# Nanobody substitutions against CopG protein: seventeen questions worked through

The target is CopG protein (the sequence may be one domain of it): MNRRHFFKSAGALAALSALPTMPALAAPAGPEVQVFKSPTCGCCGAWVEHMRAAGFTVKVTEVDDTTAARKRLGLPDRYGSCHTATVGGYVLEGHVPAAEVKRLLAAKPKAIGLAVPGMPPSAPGMDVPGRKDPYQVLLVDSTGQSTVFANYPK

The starting nanobody (VHH), numbered sequentially along its chain: QVQLVESGGGLVQAGDSLRVSCAGSGFRMKYWVTGWFRQAPGKEREFVASIANEGYTNYADSVRGRFTISRDNAESMMYLQMNSLKPEDTAVYYCAAWFSSDGLLRSLDEILYWGQGTQVTVSS

The predicted pose of the binder on its target:
Amino acid sequence: MNRRHFFKSAGALAALSALPTMPALAAPAGPEVQVFKSPTCGCCGAWVEHMRAAGFTVKVTEVDDTTAARKRLGLPDRYGSCHTATVGGYVLEGHVPAAEVKRLLAAKPKAIGLAVPGMPPSAPGMDVPGRKDPYQVLLVDSTGQSTVFANYPK
Amino acid sequence: QVQLVESGGGLVQAGDSLRVSCAGSGFRMKYWVTGWFRQAPGKEREFVASIANEGYTNYADSVRGRFTISRDNAESMMYLQMNSLKPEDTAVYYCAAWFSSDGLLRSLDEILYWGQGTQVTVSS
Repeated sequence: MNRRHFFKSAGALAALSALPTMPALAAPAGPEVQVFKSPTCGCCGAWVEHMRAAGFTVKVTEVDDTTAARKRLGLPDRYGSCHTATVGGYVLEGHVPAAEVKRLLAAKPKAIGLAVPGMPPSAPGMDVPGRKDPYQVLLVDSTGQSTVFANYPK
Repeated sequence: QVQLVESGGGLVQAGDSLRVSCAGSGFRMKYWVTGWFRQAPGKEREFVASIANEGYTNYADSVRGRFTISRDNAESMMYLQMNSLKPEDTAVYYCAAWFSSDGLLRSLDEILYWGQGTQVTVSS
């Protein structure tokens, strides 16, 4: 430990490399999708996989009563579906296509969020074979009124 | 095309056991609610058992404790193990598939696909 002791004291070179690589804060990923669903909702789970396949990070919280989550998040019941989610300060109700979520986040309109009411057979996560039933993605504003954000199928 | 095909029905004695099977094709079974219904002669089709995402199950009171529903999502197979069979269990047993957000079925019209049925006869 003669000369090596001095190098080991200054051997903070290895400690220096450790210090610069120690993450104090992780850079935030893009907005996480937080989903509230019943554990018995299989189509909700399929929608989660649709969102993950589109590149979203998704956190699932299983709840007994998704209506309570919708009410807490301020979305009127008439837009109700089988699950409620949040992303980037917006509410997503039901089987919203991931492409429309991306468009919402890019445009950043003043709104509560997007809704696909009910469980349309052709919506992502439902995917009933052979069904091409039309459905709308609704943009719900702060007054609870809505406009058509997208028509499906395209 | 979605198909549900039941098998394993037959004639058994009261007190016996029987297992019926449902083979599914053309859909991703794990994301659906699937279940068994039965129809005795002169009666309406009635719920027997269901299994949902993550293995959640429900049973009609008349079969609870005697019947066990199970599902193999990798093989797209659903099963009903029927133990301690009684003559009143005699019926055509149907496999069915639907969606539910809360595990409840409010009308048979919510069923999207039905199988053709398999006859179970329990003689005393």

Every structure and every outcome described here is a computed prediction of binding; none comes from a laboratory measurement.

## p.Phe27Trp

What happens when Phe27, in CDR1, becomes the larger aromatic Trp? The candidate is a far poorer predicted binder, so the starting design stays the parent. Phe27 only grazes the target's Pro129, and with Trp27 the model finds no dependable placement of the nanobody on the target. The few contacts at this position don't explain so large a loss. Trp's extra bulk may be hard to accommodate, but that is only an inference.

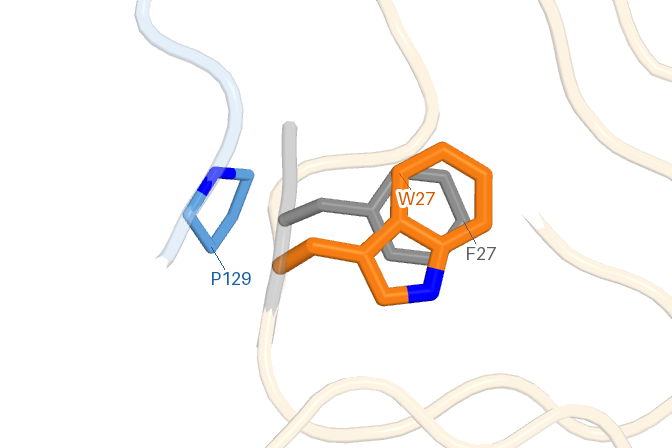
Close-up of p.Phe27Trp with the target's Pro129; the old side chain is gray, the new one orange and the target residue blue. Here and below, any dashes link polar atoms that lie close in one sampled model; the description keeps to bonds found in a majority of the models.

## p.Phe99Leu

Can a smaller, non-aromatic side chain replace Phe99 in CDR3? Yes: this is a better predicted binder, and it becomes the parent. Phe99 lies against the target's Cys43, Met126 and Val128, while Leu99 keeps only Met126. Elsewhere, the binder's Asn53 gains contact with the target's Thr40. Leu remains hydrophobic, which suits Met126, and its smaller size may let the surrounding interface settle better.

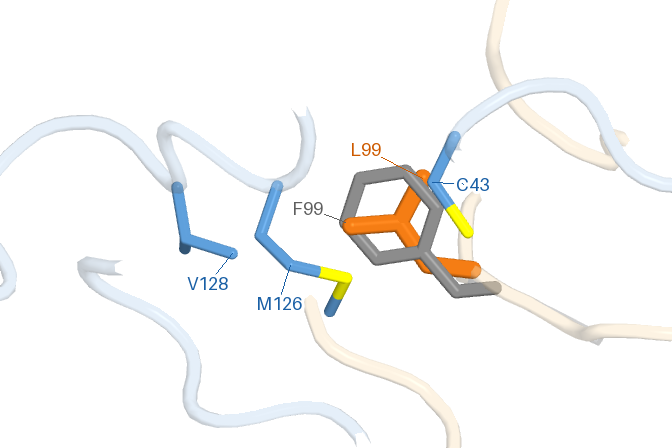
Close-up of p.Phe99Leu with the target's Cys43, Met126 and Val128.

## p.Arg28Gly

Does the design need the positive charge at position 28, in CDR1? The substitution brings a predicted loss, and Arg28 stays. In the parent, Arg28 forms a salt bridge with the target's Glu49. Gly28 has no side chain to replace it and makes no lasting contact with the target. Asn53 also loses its contact with the target's Thr40. The missing charge pairing is a likely reason for the decline.

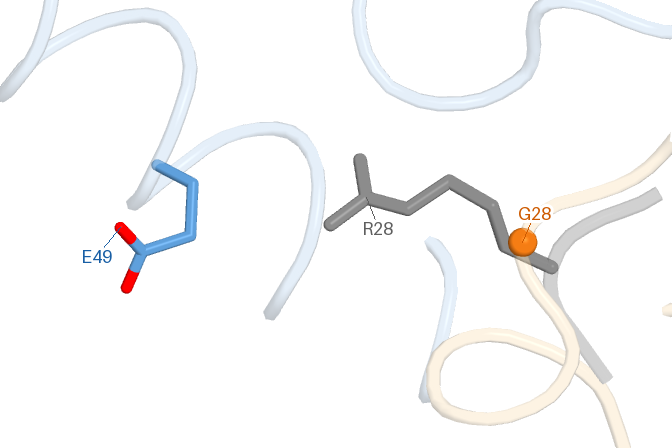
Close-up of p.Arg28Gly with the target's Glu49.

## p.Tyr31Ser

How much of Tyr31, in CDR1, can be cut away? Not this much: with Ser31 the candidate is a far poorer predicted binder and is set aside. Tyr31 lies over the target's Gly42, Gly45, Ala46 and Glu49, its side chain hydrogen-bonds to Glu49, and its backbone pairs with that of Cys43. Ser31 only brushes Gly42, Cys43 and Ala46. Binder residues Trp32 and Asn53 lose contacts too, with the target's Pro129 and with its Pro39 and Thr40. Ser is polar but probably too small to cover this surface.

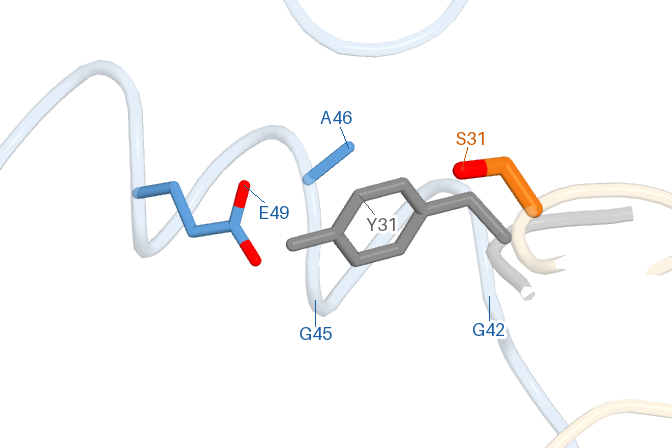
Close-up of p.Tyr31Ser with the target's Gly42, Gly45, Ala46 and Glu49.

## p.Leu99Met

If Leu suits position 99, does the longer, also hydrophobic Met suit it as well? It doesn't; the prediction worsens and Leu99 is kept. Met99 touches the target's Cys43 as well as Met126, so it has more local contact than Leu99, which meets only Met126. Away from the substitution, Tyr31 loses its backbone hydrogen bond with the target's Cys43. That may contribute, but the contacts at position 99 itself don't account for the loss.

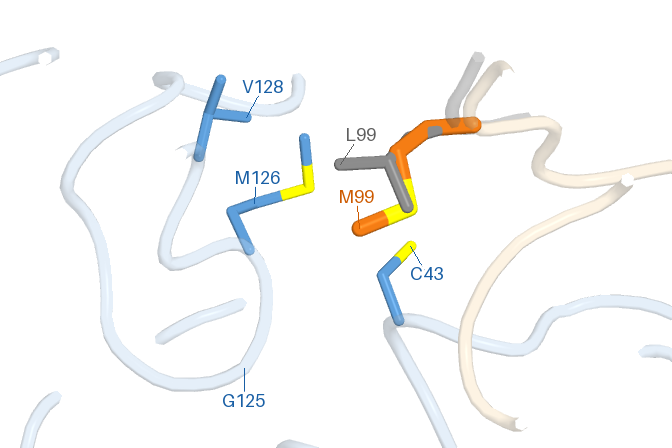
Close-up of p.Leu99Met with the target's Cys43, Gly125, Met126 and Val128.

## p.Tyr31Ile

Would a greasy, branched side chain do the work of Tyr31? The candidate is a poorer predicted binder, and the parent is unchanged. Ile31 still rests on the target's Gly42 and Ala46, but contact with Gly45 and Glu49 disappears, as do the hydrogen bonds to Glu49 and Cys43. Trp32 and Tyr113 of the binder also lose contacts with the target's Pro129. Ile supplies hydrophobic bulk but can't form a side-chain hydrogen bond, which plausibly matters beside Glu49.

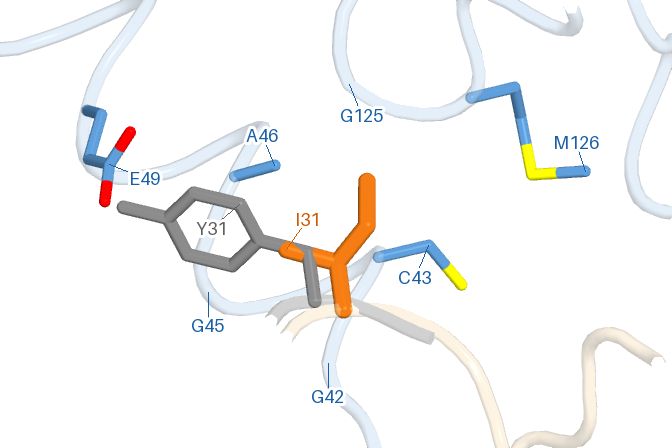
Close-up of p.Tyr31Ile with the target's Gly42, Cys43, Gly45, Ala46, Glu49, Gly125 and Met126.

## p.Glu54Phe

Glu54, in CDR2, sits near the target's Glu62, a like charge. Does replacing it with neutral, aromatic Phe help? On the contrary, the result is a large predicted loss, and Glu54 remains. With Phe54 the model no longer settles on a reliable arrangement of the two proteins, so there are no new contacts to compare. Removing an apparent repulsion isn't enough here, and the parent's contacts don't show why.

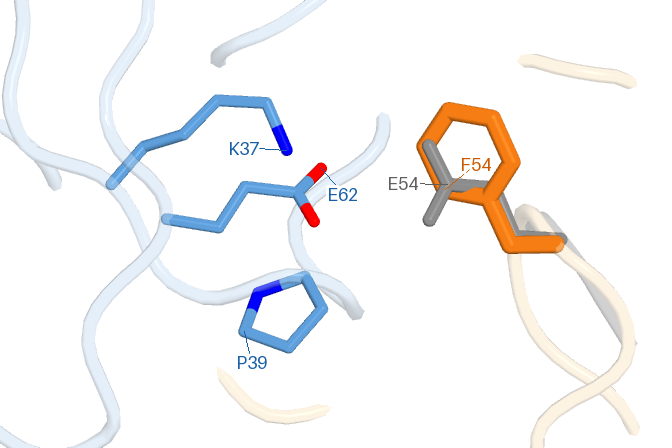
Close-up of p.Glu54Phe with the target's Lys37, Pro39 and Glu62.

## p.Leu112Tyr

Is there a use for a larger, aromatic side chain at position 112, in CDR3? There is: the candidate is a better predicted binder and becomes the parent, now carrying Leu99 and Tyr112. Leu112 touches the target's Val128; Tyr112 keeps that contact and adds Pro121. The backbone of the binder's Ser101 gains hydrogen bonds to the target's Ser38 and Thr40, though Trp32 gives up Pro129. The wider reach of Tyr is a reasonable explanation for the gain.

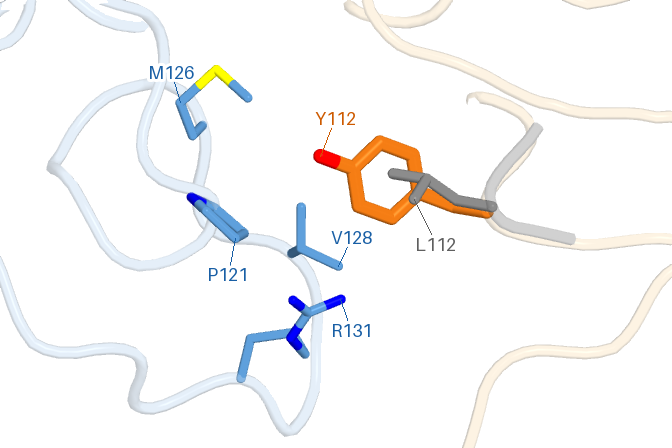
Close-up of p.Leu112Tyr with the target's Pro121, Met126, Val128 and Arg131.

## p.Tyr31Trp

Can another large aromatic stand in for Tyr31? It can, with no real change in predicted binding; lacking a gain, it isn't carried forward. Trp31 covers the same target residues, Gly42, Gly45, Ala46 and Glu49, but loses the backbone hydrogen bond with Cys43. Arg28 trades its salt bridge with the target's Asp127 for one with Glu49, and Ser101 loses a hydrogen bond to Thr40. The shared aromatic bulk probably explains why Trp is tolerated.

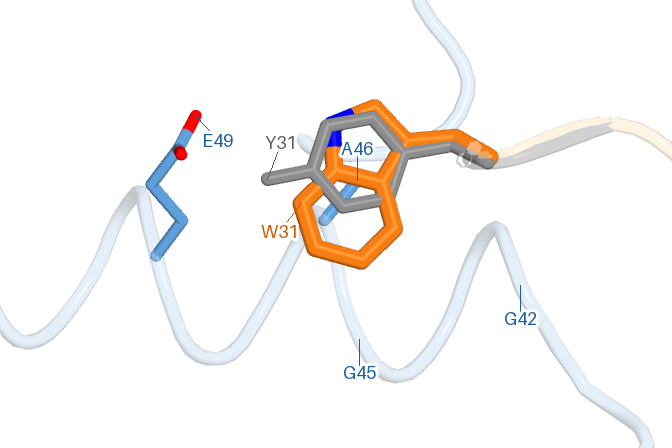
Close-up of p.Tyr31Trp with the target's Gly42, Gly45, Ala46 and Glu49.

## p.Gly26Ala

What does one added methyl group do at Gly26, in CDR1? Very little: the candidate is predicted to bind about as well as the parent, which stays in place. Both Gly26 and Ala26 merely skim the target's Pro129. So small a change at the margin of the interface would be expected to matter little.

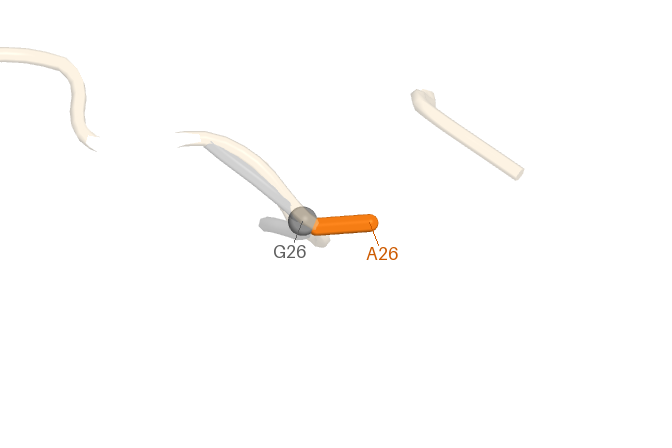
Close-up of p.Gly26Ala; no target residue is close enough to be drawn.

## p.Tyr31His

Does a smaller, more polar aromatic ring also work at position 31? Predicted binding is again level with the parent's, and Tyr31 is retained. His31 touches less surface, mainly the target's Ala46, but its side chain hydrogen-bonds to Glu49 and to the backbone of Gly42, and the backbone pairing with Cys43 survives. The binder's Arg28 and Lys30 both form salt bridges with Glu49, while Arg28 releases Asp127. Polar contacts may make up for the lost packing.

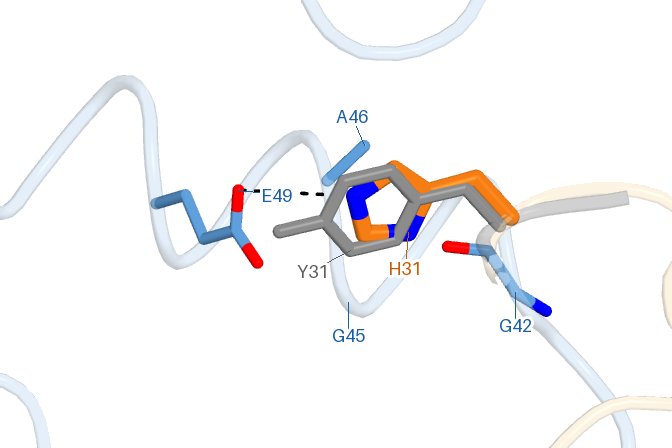
Close-up of p.Tyr31His with the target's Gly42, Gly45, Ala46 and Glu49.

## p.Tyr112Asp

Can position 112 accept a small, negatively charged side chain? The answer is a large predicted loss, so Tyr112 stays. Tyr112 lies against the target's Pro121 and Val128, whereas with Asp112 the model gives no trustworthy docking. Asp offers neither the size nor the hydrophobic surface to match those two residues, a likely part of the problem.

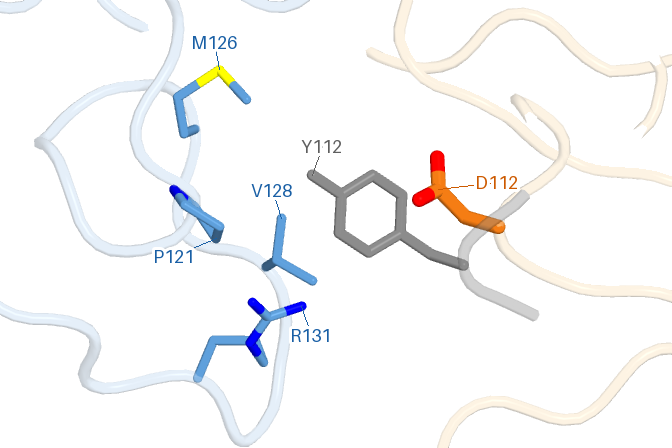
Close-up of p.Tyr112Asp with the target's Pro121, Met126, Val128 and Arg131.

## p.Tyr56Ser

Tyr56, in CDR2, lies on the target's Pro39 and Thr40. Is trimming it to Ser costly? It proves a predicted gain, and the new parent carries Leu99, Tyr112 and Ser56. Ser56 itself hardly reaches Thr40, but the binder's Glu54 now covers both Pro39 and Thr40. The improvement comes despite lost backbone hydrogen bonds from Tyr31 to Cys43 and from Ser101 to Ser38 and Thr40. The smaller side chain may make room for Glu54.

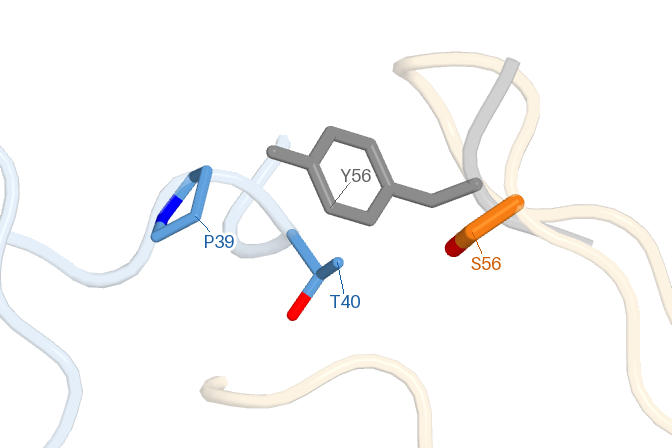
Close-up of p.Tyr56Ser with the target's Pro39 and Thr40.

## p.Tyr113Arg

Could a long, positively charged side chain replace Tyr113, in CDR3? This candidate is a far poorer predicted binder, and the parent holds. The side chain of Tyr113 hydrogen-bonds to the backbone of the target's Pro129; Arg113 finds no stable partner. Ala52 also loses Thr40, and Glu54 loses Pro39. Arg can form hydrogen bonds too, so polarity alone seems insufficient here; losing Tyr's aromatic character may matter.

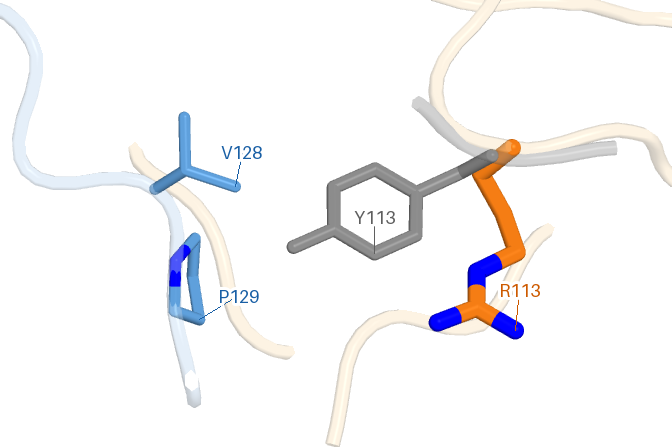
Close-up of p.Tyr113Arg with the target's Val128 and Pro129.

## p.Gly26Phe

Ala is tolerated at position 26, so is a much larger side chain? Here the prediction is worse, and Gly26 is kept. Phe26, like Gly26, has only marginal contact with the target's Pro129, so all that added size wins no new partner. The contacts don't explain the decline, though bulk may disturb the loop.

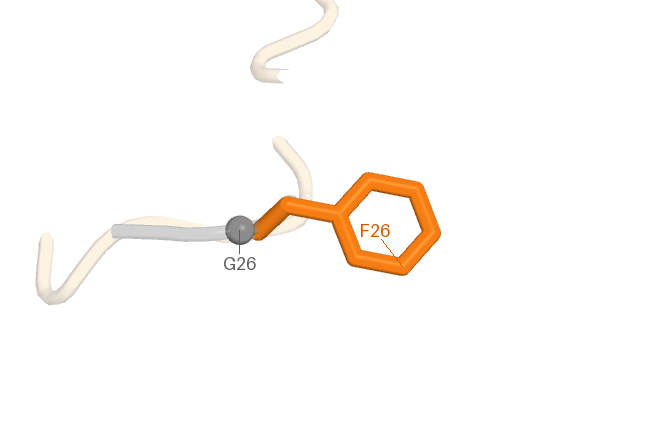
Close-up of p.Gly26Phe; no target residue is close enough to be drawn.

## p.Tyr31Leu

Does Leu, so useful at position 99, also serve at position 31? No, it causes a large predicted loss, and Tyr31 stays. In the current parent, Tyr31 covers the target's Gly42, Ala46 and Glu49 and hydrogen-bonds to Glu49. Leu31 makes only slight contact with Gly42, Cys43 and Ala46. Arg28 swaps Asp127 for Glu49, and Ala52 loses Thr40. As with Ile, hydrophobicity without an aromatic ring or a polar group appears inadequate.

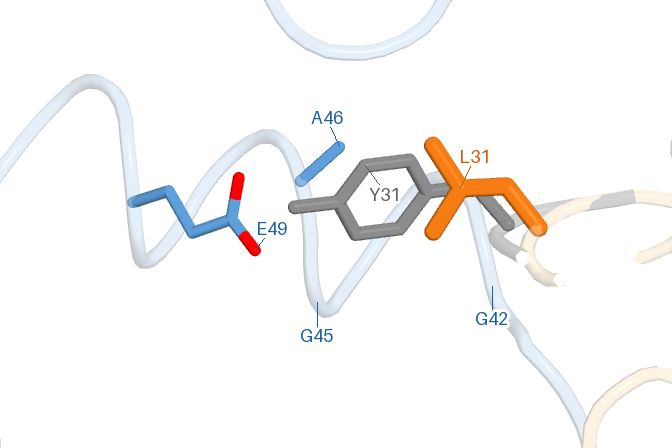
Close-up of p.Tyr31Leu with the target's Gly42, Gly45, Ala46 and Glu49.

## p.Ser101Thr

Is there room for one more methyl group at Ser101, in CDR3? Apparently not: the candidate is a far poorer predicted binder and isn't adopted. Thr101 keeps the target's Cys82 and even adds Met119. Yet Ala52 loses Thr40, Glu54 loses Pro39, and the backbone of Asp102 loses its hydrogen bond to Thr40. The extra bulk may shift the neighbouring contacts, at a cost greater than the local gain.

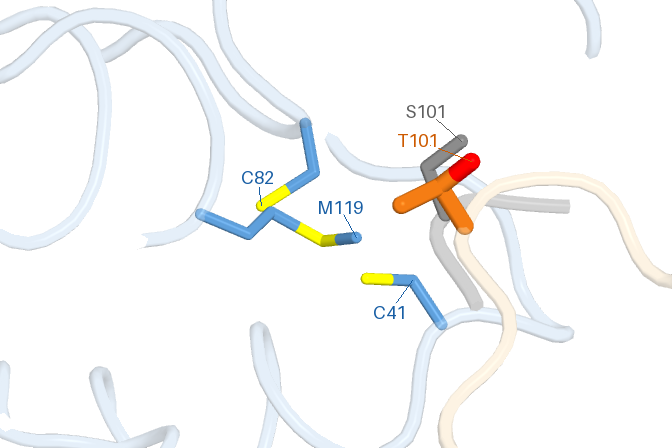
Close-up of p.Ser101Thr with the target's Cys41, Cys82 and Met119.

## The resulting design

The best design combines p.Phe99Leu, p.Leu112Tyr and p.Tyr56Ser, and is a far better predicted binder than the starting nanobody: QVQLVESGGGLVQAGDSLRVSCAGSGFRMKYWVTGWFRQAPGKEREFVASIANEGSTNYADSVRGRFTISRDNAESMMYLQMNSLKPEDTAVYYCAAWLSSDGLLRSLDEIYYWGQGTQVTVSS

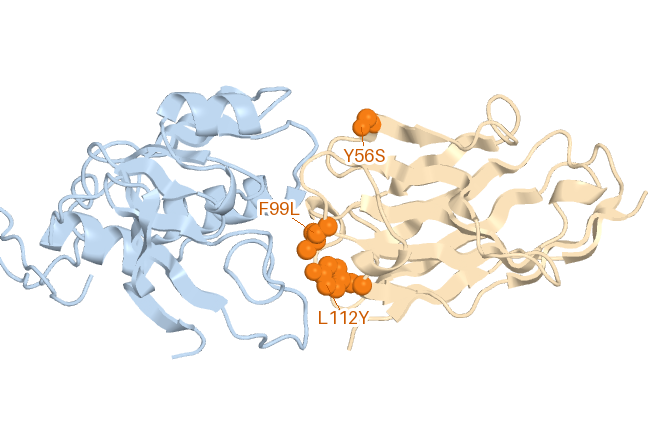
The whole final complex, with the target pale blue, the binder pale orange and the side chains that differ from the start shown as orange spheres.

## What this target wants from a binder

The predictions favor an aromatic side chain at position 31, over the target's Gly42, Ala46 and Glu49. Tyr, Trp and His perform alike there, while Ser, Ile and Leu all fall short. Nearby, a positive charge at position 28 is favored, since it can pair with the target's Glu49 or Asp127.

In CDR3, the predictions favor Leu at position 99 against Met126, over both Phe and Met, though the contacts don't fully show why. Tyr is preferred at 112, beside Pro121 and Val128, and at 113, where it reaches the backbone of Pro129. Position 101 favors small Ser near Cys82.

In CDR2, a small Ser56 alongside Glu54 suits Pro39 and Thr40 better than a large Tyr56.

What to avoid, on these predictions, is bulk at positions 26 and 27, Phe at 54, an acid at 112, Arg at 113, and even a single added methyl at 101. More contact at the altered residue isn't a sure guide: Met99 and Thr101 both gain some and still lose ground, while Ser56 gives contact up and the design improves.